A glutamate on a helix of the target, an MBL fold metallo-hydrolase from Enterobacteriaceae, stood out in this site: the starting antibody Fv met it with two arginines, one from each chain. All structures and binding outcomes described here were predicted by a model rather than measured.

Target sequence: MTKATFTGCQFINNGIGIVASGDVQLEAHDTLFQGNGKAVLIDSGIPEELAPLFKEGVDINKVRQLIEETRHTPEPQPEKIAQKLWKSGLSSWIANGANTVTVATAIIEFVKFLAR

Starting Fv: VH: QVQLQQSGPRLVRPSQTLSLTCAISGDSINTMFQDWSWIRQSPSRGLEWLGRTLYLGAFFNDYAVSVKSRITVNPDTSRNQFTLQLNSVTPEDTALYYCARRDLGFEGGAFDYWGQGTLVTVSS VL: QSALTQPASVSGSPGQSITISCTGTSSNIGYTNRVSWYQQHPDKAPKVLLYDVSKRPSGVSSRFSGSKSGNTASLTISGLQAEDQADYHCSSYAKGRQIVFGGGTKLTVL

Modelled complex:
């Protein structure tokens, strides 16, 4: 479980004020939410299809962002996705038995299923 | 056309290892996003998922918390089959054992093909 | 002790509708839309009826429908027929890469 506490913060005129993903406990004290489309969004984690490729504790937001970027990339190449895994720091969170090429290939195949 | 054919002993003594095999035809065990699971059923517990091997370009295993200290699921690509090993069995492991396929890429992760079932009795 | 709670039995008359509940927690049904339902006749393996809460595989009658609210999933069978008499099981993906089942519901068609 990840815990996050916001004290004396202001989230003003955002589409979403706070986004938390995975198993998260949030606390906000003396914090203003004003003009947001949503004050708080809690997302349930990495897609089941891809979860075994990553170690526990991986940055869920980075994983989901990479998936979304891949969805919007015409003809994504495994080498380019593998480079993004290295640059984002996700490569150190790849599960034993996989490598950046395994993960990149699985993300690309997953995105193909979403488009169907 | 996908068929799962089970084999293995129906009687196992307490403290021994239960071993079952599930042979696959009409599909390949190393198909992307395929979950190859073992599930058991008893009158007192109903259906109980035990564990799986999942192909994601390599095989990844996950086991039910209740049995994870005793279970191994092994894929075998050369024979297109997967096995269950459950160590240190007790009479509480007496059940009807199924193997099943779950396609994460289609059908939302439902178990769409099942083996015929193997009734295993654990008794002295 | 099943991780998901279903009624032990339900009954209905031909032509009527019935609903079977499946209650879990925020760690399973409340966590995911990977919820499925299975029909099981005596001495047979289960057969999938619904996946992803409400989607039907090809060949499954539109009389079977599903929904989810909070930690409870529901299977509704409309226009009950004699062949619907069977056991029904719910299943959910769960946190920790687990898969859990309900205890099963015996449907009797009177």
């Amino acid at each position: 479980m990840t815990k996050a506490t916001f004290t004396g913060c202001q989230f003003i005129n955002n589409g979403i004020g706070i986004v938390a993903s995975g198993d998260v406990q949030l606390e906000a004290h003396d914090t203003l939410f004003q003009g947001n489309g949503k004050a708080v969004l809690i997302d349930s984690g990495i897609p089941e299809e891809l979860a075994p490729l990553f170690k526990e504790g991986v940055d869920i937001n980075k994983v989901r962002q990479l998936i979304e970027e891949t969805r919007h990339t015409p003809e994504p190449q495994p080498e380019k996705i593998a480079q993004k895994l290295w640059k984002s720091g996700l490569s150190s969170w790849i599960a034993n038995g996989a490598n950046t090429v395994t993960v990149a290939t699985a993300i690309i195949e997953f995105v193909k299923f979403l488009a169907r | 056309q996908v068929q799962l054919q089970q084999s293995g002993p129906r009687l196992v003594r307490p403290s021994q290892t239960l071993s079952l095999t599930c042979a696959i035809s009409g599909d390949s065990i190393n198909t992307m996003f395929q979950d190859w699971s073992w599930i058991r059923q008893s009158p007192s517990r109903g259906l109980e998922w035990l564990g799986r091997t999942l192909y994601l370009g390599a095989f990844f295993n996950d086991y039910a918390v209740s049995v994870k200290s005793r279970i191994t699921v092994n894929p075998d690509t050369s024979r297109n089959q997967f096995t269950l090993q459950l160590n240190s069995v007790t009479p509480e492991d007496t059940a009807l054992y199924y193997c099943a396929r779950r396609d994460l890429g289609f059908e939302g992760g439902a178990f769409d093909y099942w083996g015929q079932g193997t009734l295993v009795t654990v008794s002295s | 002790q099943s991780a998901l709670t279903q009624p032990a039995s339900v009954s209905g008359s031909p032509g009527q509708s019935i609903t079977i509940s499946c209650t879990g927690t925020s760690s399973n049904i409340g966590y995911t839309n990977r919820v499925s339902w299975y029909q099981q006749h005596p001495d047979k393996a289960p057969k999938v009826l619904l996946y992803d809460v409400s989607k039907r595989p090809s060949g499954v009658s539109s009389r079977f429908s599903g929904s989810k609210s909070g930690n409870t999933a529901s299977l509704t069978i409309s226009g009950l027929q004699a062949e619907d008499q069977a056991d029904y099981h719910c299943s959910s993906y769960a946190k920790g890469r687990q898969i859990v089942f309900g205890g099963g519901t015996k449907l009797t068609v009177l």

Numbering runs sequentially along each chain, and antibody residues are marked heavy or light. That glutamate, target Glu48, formed salt bridges with heavy Arg102 and light Arg34, and the latter also paired with target Glu49. Heavy Phe33 lay against target Glu49, Glu109, Phe110 and Phe113, while heavy Leu56 and Phe60 covered target Pro52 and Leu53. Each mutant was built from and compared with the template, the best design up to that point.

## Mutant 1

Heavy Arg102Tyr with light Tyr93Asn/Arg97Val was predicted to be very harmful. In the template, heavy Arg102 in CDR-H3 had paired with target Glu48. From CDR-L3, light Tyr93 had rested on the same glutamate and light Arg97 on target Ala51 and Pro52. The mutant could not be placed reliably, so its contacts were unknown and no single swap could be blamed.

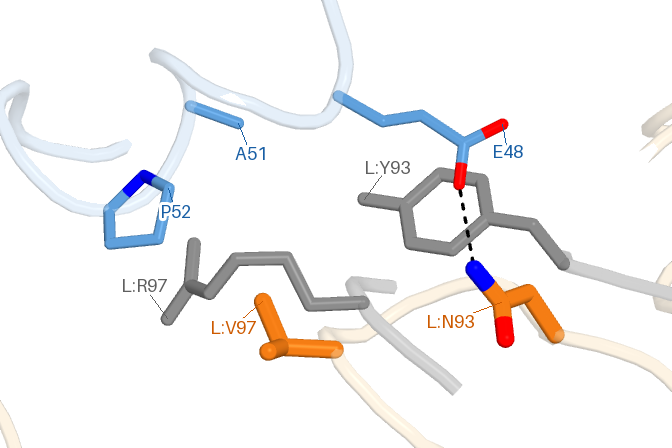
Light Tyr93Asn/Arg97Val near target Glu48, Ala51 and Pro52, with old side chains gray, new ones orange and target residues blue. Each close-up shows one of several predicted models, with close polar atoms joined by dashes; the text goes by what most predictions agree on, which may be fewer bonds.

## Mutant 2

The prediction for heavy Met32Val/Phe106Ser was a harmful effect. In CDR-H1, heavy Met32 had only grazed target Thr105 and Glu109, and valine settled more firmly against Glu109. In CDR-H3, serine lost the faint contact that heavy Phe106 had made with target Phe113. These small changes did not clearly explain the result.

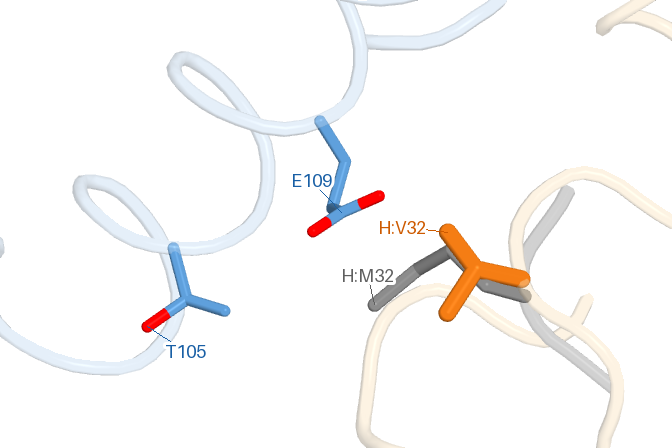
Heavy Met32Val beside target Thr105 and Glu109.

## Mutant 3

Combining heavy Phe33Leu/Arg102Lys with light Arg34Tyr was predicted to be severely harmful. The swaps removed the CDR-H1 ring lying against target Phe110 and Phe113, along with both arginines paired with target Glu48. No dependable pose emerged. Lysine preserved one positive charge, but that evidently could not sustain this combination.

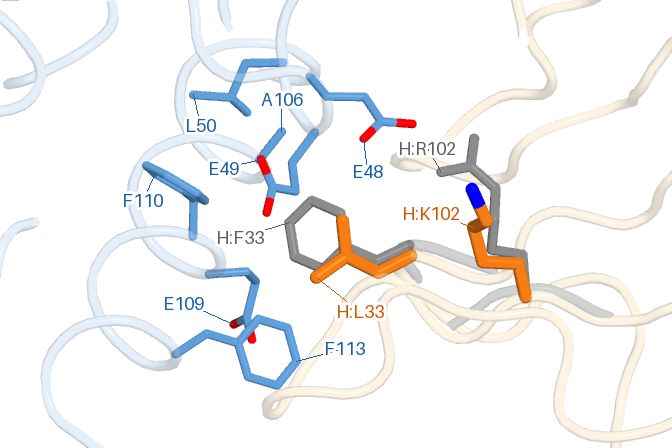
Heavy Phe33Leu/Arg102Lys laid onto the template's pose, with target residues including Glu48, Glu49, Phe110 and Phe113.

## Mutant 4

Heavy Arg52Lys/Leu104Phe came out as harmful in the prediction. Heavy Arg52 in CDR-H2 had brushed target Glu48 and Pro52, whereas lysine made no lasting contact. In CDR-H3, phenylalanine kept the leucine's contacts with target Glu48 and Glu49 and added Phe113. Heavy Phe33 also gained target Leu50, and heavy Leu54 closed on target Pro52. Extra packing thus did not ensure a better design, though either swap could have carried the cost.

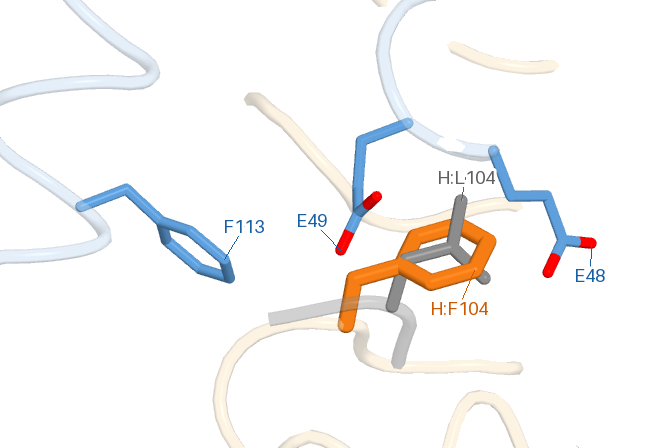
Heavy Leu104Phe with target Glu48, Glu49 and Phe113, the old binder laid onto the new pose.

## Mutant 5

Three CDR-H3 swaps, heavy Arg102Asn/Leu104Tyr/Gly105His, were together predicted to be harmful. Asparagine gave up the salt bridge to target Glu48, tyrosine held only Glu49, and histidine skimmed Glu49 where glycine had skimmed Phe113. The heavy chain picked up target Leu50, Ala106 and Leu114, while the light chain lost packing against Ser44, Glu48 and Ala51. The new contacts apparently could not offset a looser hold around target Glu48.

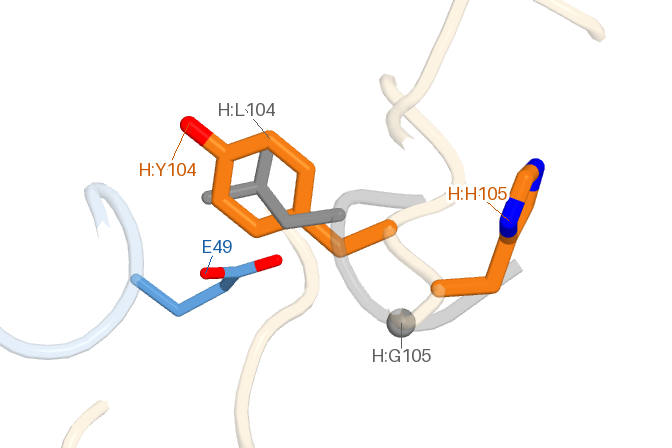
Heavy Leu104Tyr/Gly105His with target Glu49, the old binder laid onto the new pose.

## Mutant 6

On its own, heavy Leu54Ile was predicted to be helpful. This CDR-H2 residue just reached target Pro52 both before and after, so the contacts offered no explanation. Isoleucine branches closer to the backbone and may have steadied the loop. The mutant became the template.

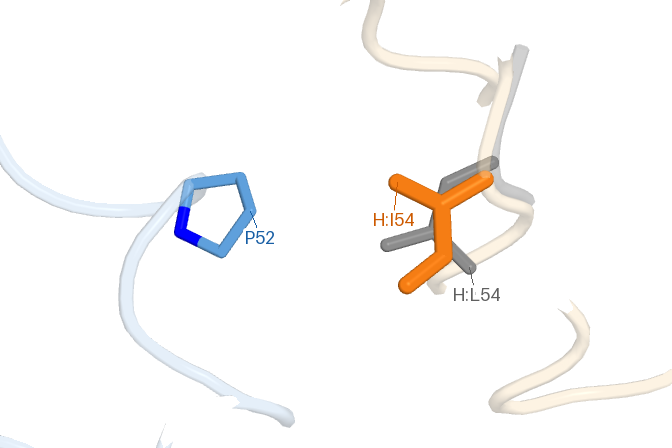
Heavy Leu54Ile next to target Pro52.

## Mutant 7

Light Arg34Tyr alone was predicted to be highly harmful. The CDR-L1 arginine had formed salt bridges with target Glu48 and Glu49. Tyrosine still lay against Glu48 and hydrogen-bonded to Glu49, and light Tyr31 gained a backbone hydrogen bond to target Ser44. Neutral contacts seemed a poor substitute for a positive charge beside two adjacent carboxylates.

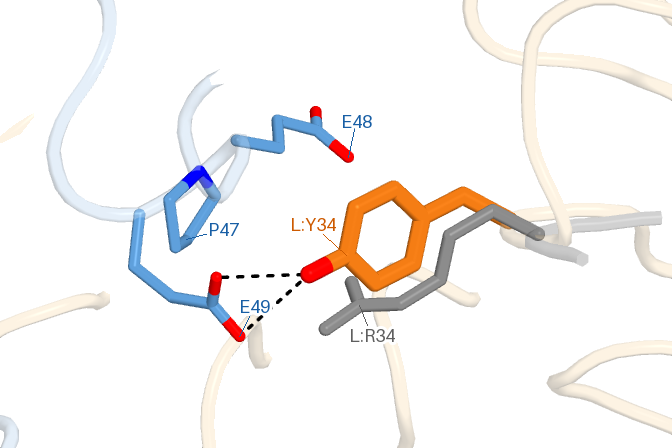
Light Arg34Tyr with target Pro47, Glu48 and Glu49.

## Mutant 8

A harmful effect was predicted for heavy Leu104Gly/Gly105Pro/Phe106Glu. Within CDR-H3, proline made new packing against target Glu49 and Phe113, and glutamate formed a salt bridge with target Arg116, where phenylalanine had rested. Glycine, however, kept only a trace of the leucine's contact with target Glu48 and Glu49. That loss may have outweighed the gains, although this mutant did not isolate it.

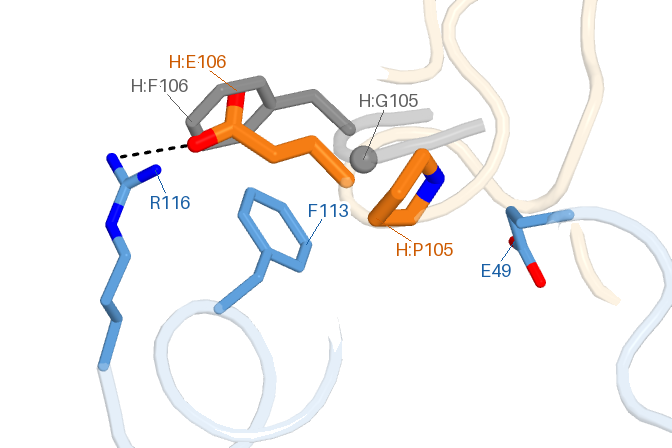
Heavy Gly105Pro/Phe106Glu with target Glu49, Phe113 and Arg116.

## Mutant 9

Heavy Leu56Ile/Gly105Pro/Phe106Leu was predicted to be helpful, and all three swaps entered the template. Isoleucine in CDR-H2 preserved the packing against target Pro52 and Leu53. Proline again met target Glu49 and Phe113, this time with heavy Leu104 intact, while heavy Leu106 only grazed target Phe113 and Arg116. Elsewhere, heavy Phe33 regained target Phe113, and light Asn33 hydrogen-bonded to target Asp23. Proline's packing and rigidity plausibly contributed, but the credit belonged to the set.

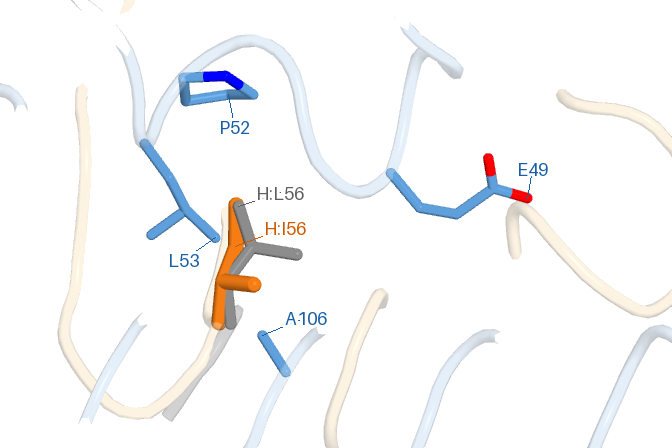
Heavy Leu56Ile with target Glu49, Pro52, Leu53 and Ala106.

## Mutant 10

The pair heavy Ala58Val/Leu106Phe had a helpful predicted effect and was carried forward. Alanine in CDR-H2 had scarcely reached target Gly97, whereas the larger valine sat against Thr102. The restored heavy Phe106 made no stable contact. Heavy Phe60 let go of target Ala98, and light Asn33 lost its hydrogen bond. Valine's reach offered a possible explanation, but it was never tested alone.

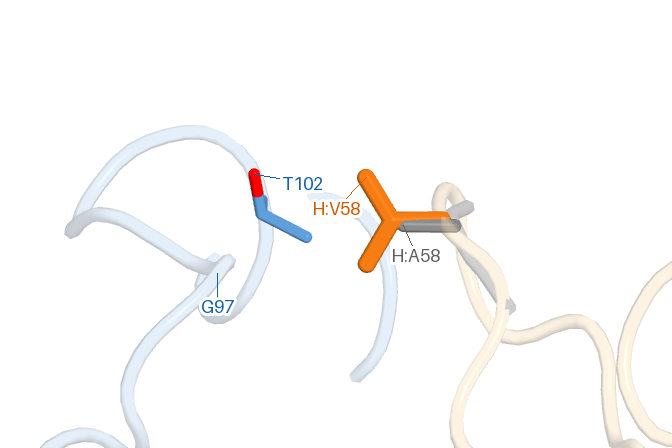
Heavy Ala58Val with target Gly97 and Thr102.

## Mutant 11

Heavy Phe60Ile with light Ser26Arg/Gly30Asn was predicted to be very harmful. The CDR-H2 phenylalanine had covered target Pro52 and Leu53, while isoleucine touched Pro52 and Asn96. The pose moved, breaking the template's salt bridge between heavy Arg52 and target Glu48 and taking heavy Val58 off target Thr102. Neither CDR-L1 position engaged the target steadily before or after, so the lost ring was the likeliest cause, though unproven.

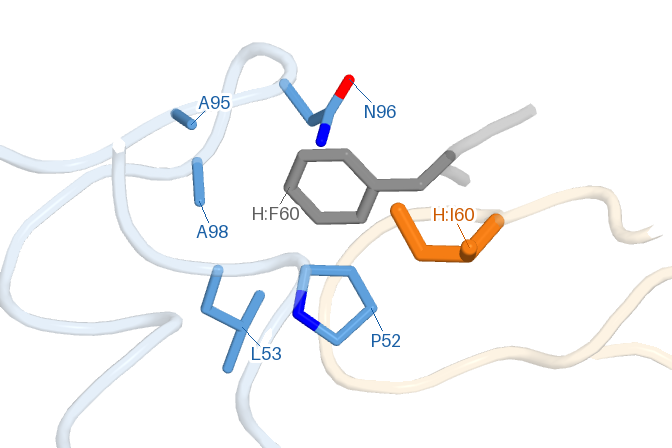
Heavy Phe60Ile with target Pro52, Leu53, Ala95, Asn96 and Ala98.

## Mutant 12

For heavy Phe33Trp/Phe60Val, the predicted effect was strongly harmful. Tryptophan kept target Glu49 and Glu109 and reached Ala106, but lost the hydrophobic group of Leu50, Phe110 and Phe113. Valine held target Pro52 without Leu53. The antibody shifted, and heavy Arg52 again lost its salt bridge. One side chain may have been too bulky and the other too small, but their effects could not be separated.

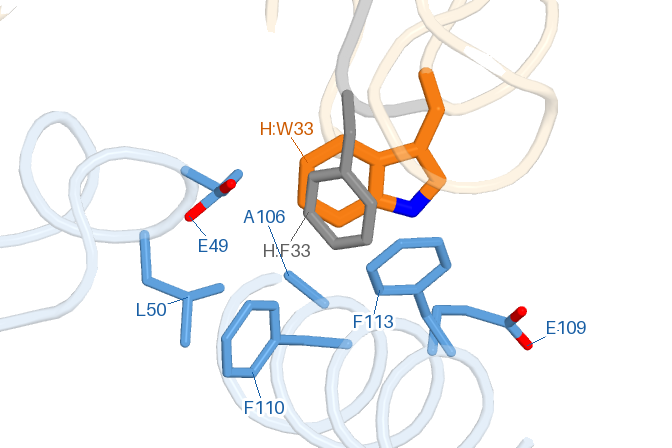
Heavy Phe33Trp with target Glu49, Leu50, Ala106, Glu109, Phe110 and Phe113.

## Mutant 13

The single swap heavy Arg102Tyr was predicted to be severely harmful. The salt bridge to target Glu48 vanished, and tyrosine found no steady partner. In the altered pose, heavy Arg52 also lost its bridge to that glutamate, and heavy Val58 moved from target Thr102 to Ala98. This suggested that heavy Arg102 helped position the whole interface, consistent with every earlier mutant that replaced it.

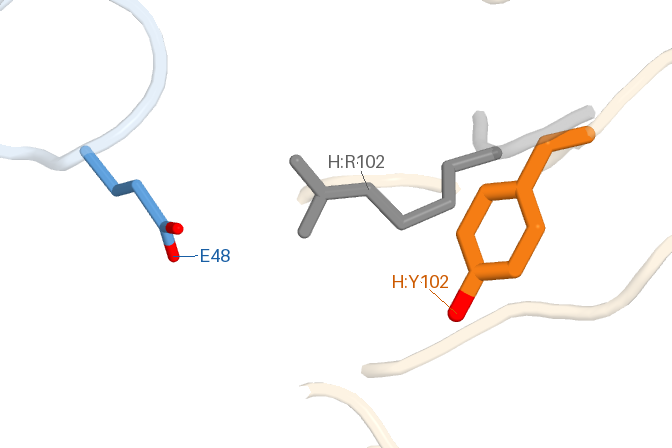
Heavy Arg102Tyr beside target Glu48.

## Mutant 14

Heavy Leu104Asn was by itself predicted to be very harmful. Leucine had lain against target Glu48 and Glu49, whereas asparagine merely brushed Phe113. The pose changed and heavy Val58 left target Thr102. Since mutants carrying phenylalanine, tyrosine or glycine here also fell behind, a medium aliphatic side chain probably best fitted the glutamates' nonpolar stems.

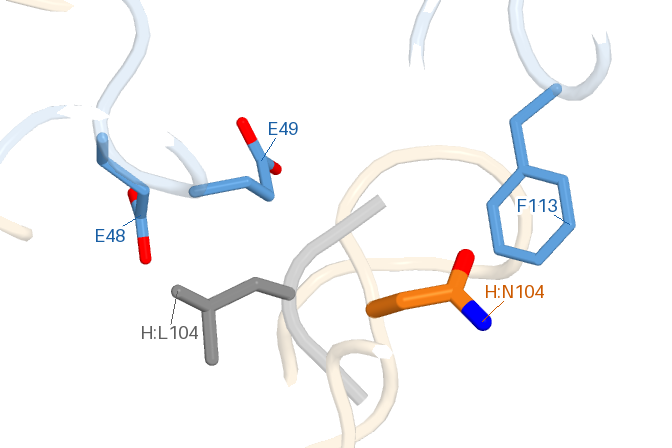
Heavy Leu104Asn with target Glu48, Glu49 and Phe113.

## The resulting design

Mutant 10 was the best overall and was predicted to be far better than the start. It carried heavy Leu54Ile/Leu56Ile/Ala58Val/Gly105Pro with an unchanged light chain, and its interface was modelled with confidence.

Final Fv: VH: QVQLQQSGPRLVRPSQTLSLTCAISGDSINTMFQDWSWIRQSPSRGLEWLGRTIYIGVFFNDYAVSVKSRITVNPDTSRNQFTLQLNSVTPEDTALYYCARRDLPFEGGAFDYWGQGTLVTVSS VL: QSALTQPASVSGSPGQSITISCTGTSSNIGYTNRVSWYQQHPDKAPKVLLYDVSKRPSGVSSRFSGSKSGNTASLTISGLQAEDQADYHCSSYAKGRQIVFGGGTKLTVL

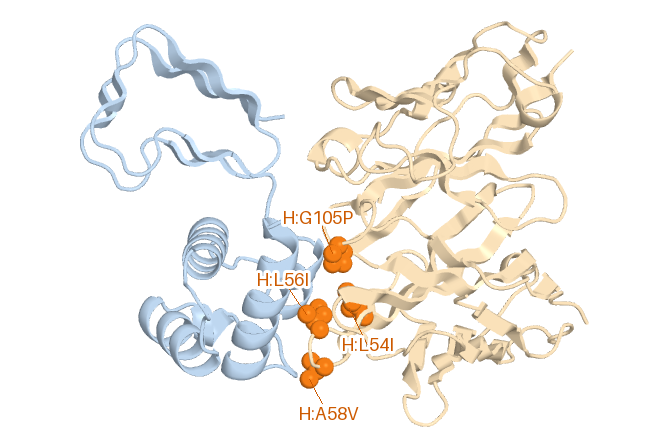
The whole final complex, with the target pale blue, the binder pale orange and side chains that differ from the start as orange spheres.

The predictions favored arginines around target Glu48 and Glu49: heavy Arg102 and light Arg34 most clearly, joined by heavy Arg52. Heavy Asp35 placed a like charge near target Glu48, but no swap tested it. For packing, they favored heavy Leu104 against the two glutamates, heavy Phe33 against target Leu50, Phe110 and Phe113, and heavy Phe60 over target Pro52 and Leu53, although both rings were changed only alongside other swaps.

Predicted gains came from modest changes around this core: isoleucine at heavy 54 and, within combinations, isoleucine at heavy 56, valine at heavy 58 and proline at heavy 105. The changes to avoid, by these predictions, were neutralizing the arginines, resizing the two phenylalanines, and making heavy 104 polar, aromatic or tiny, even when new contacts appeared elsewhere.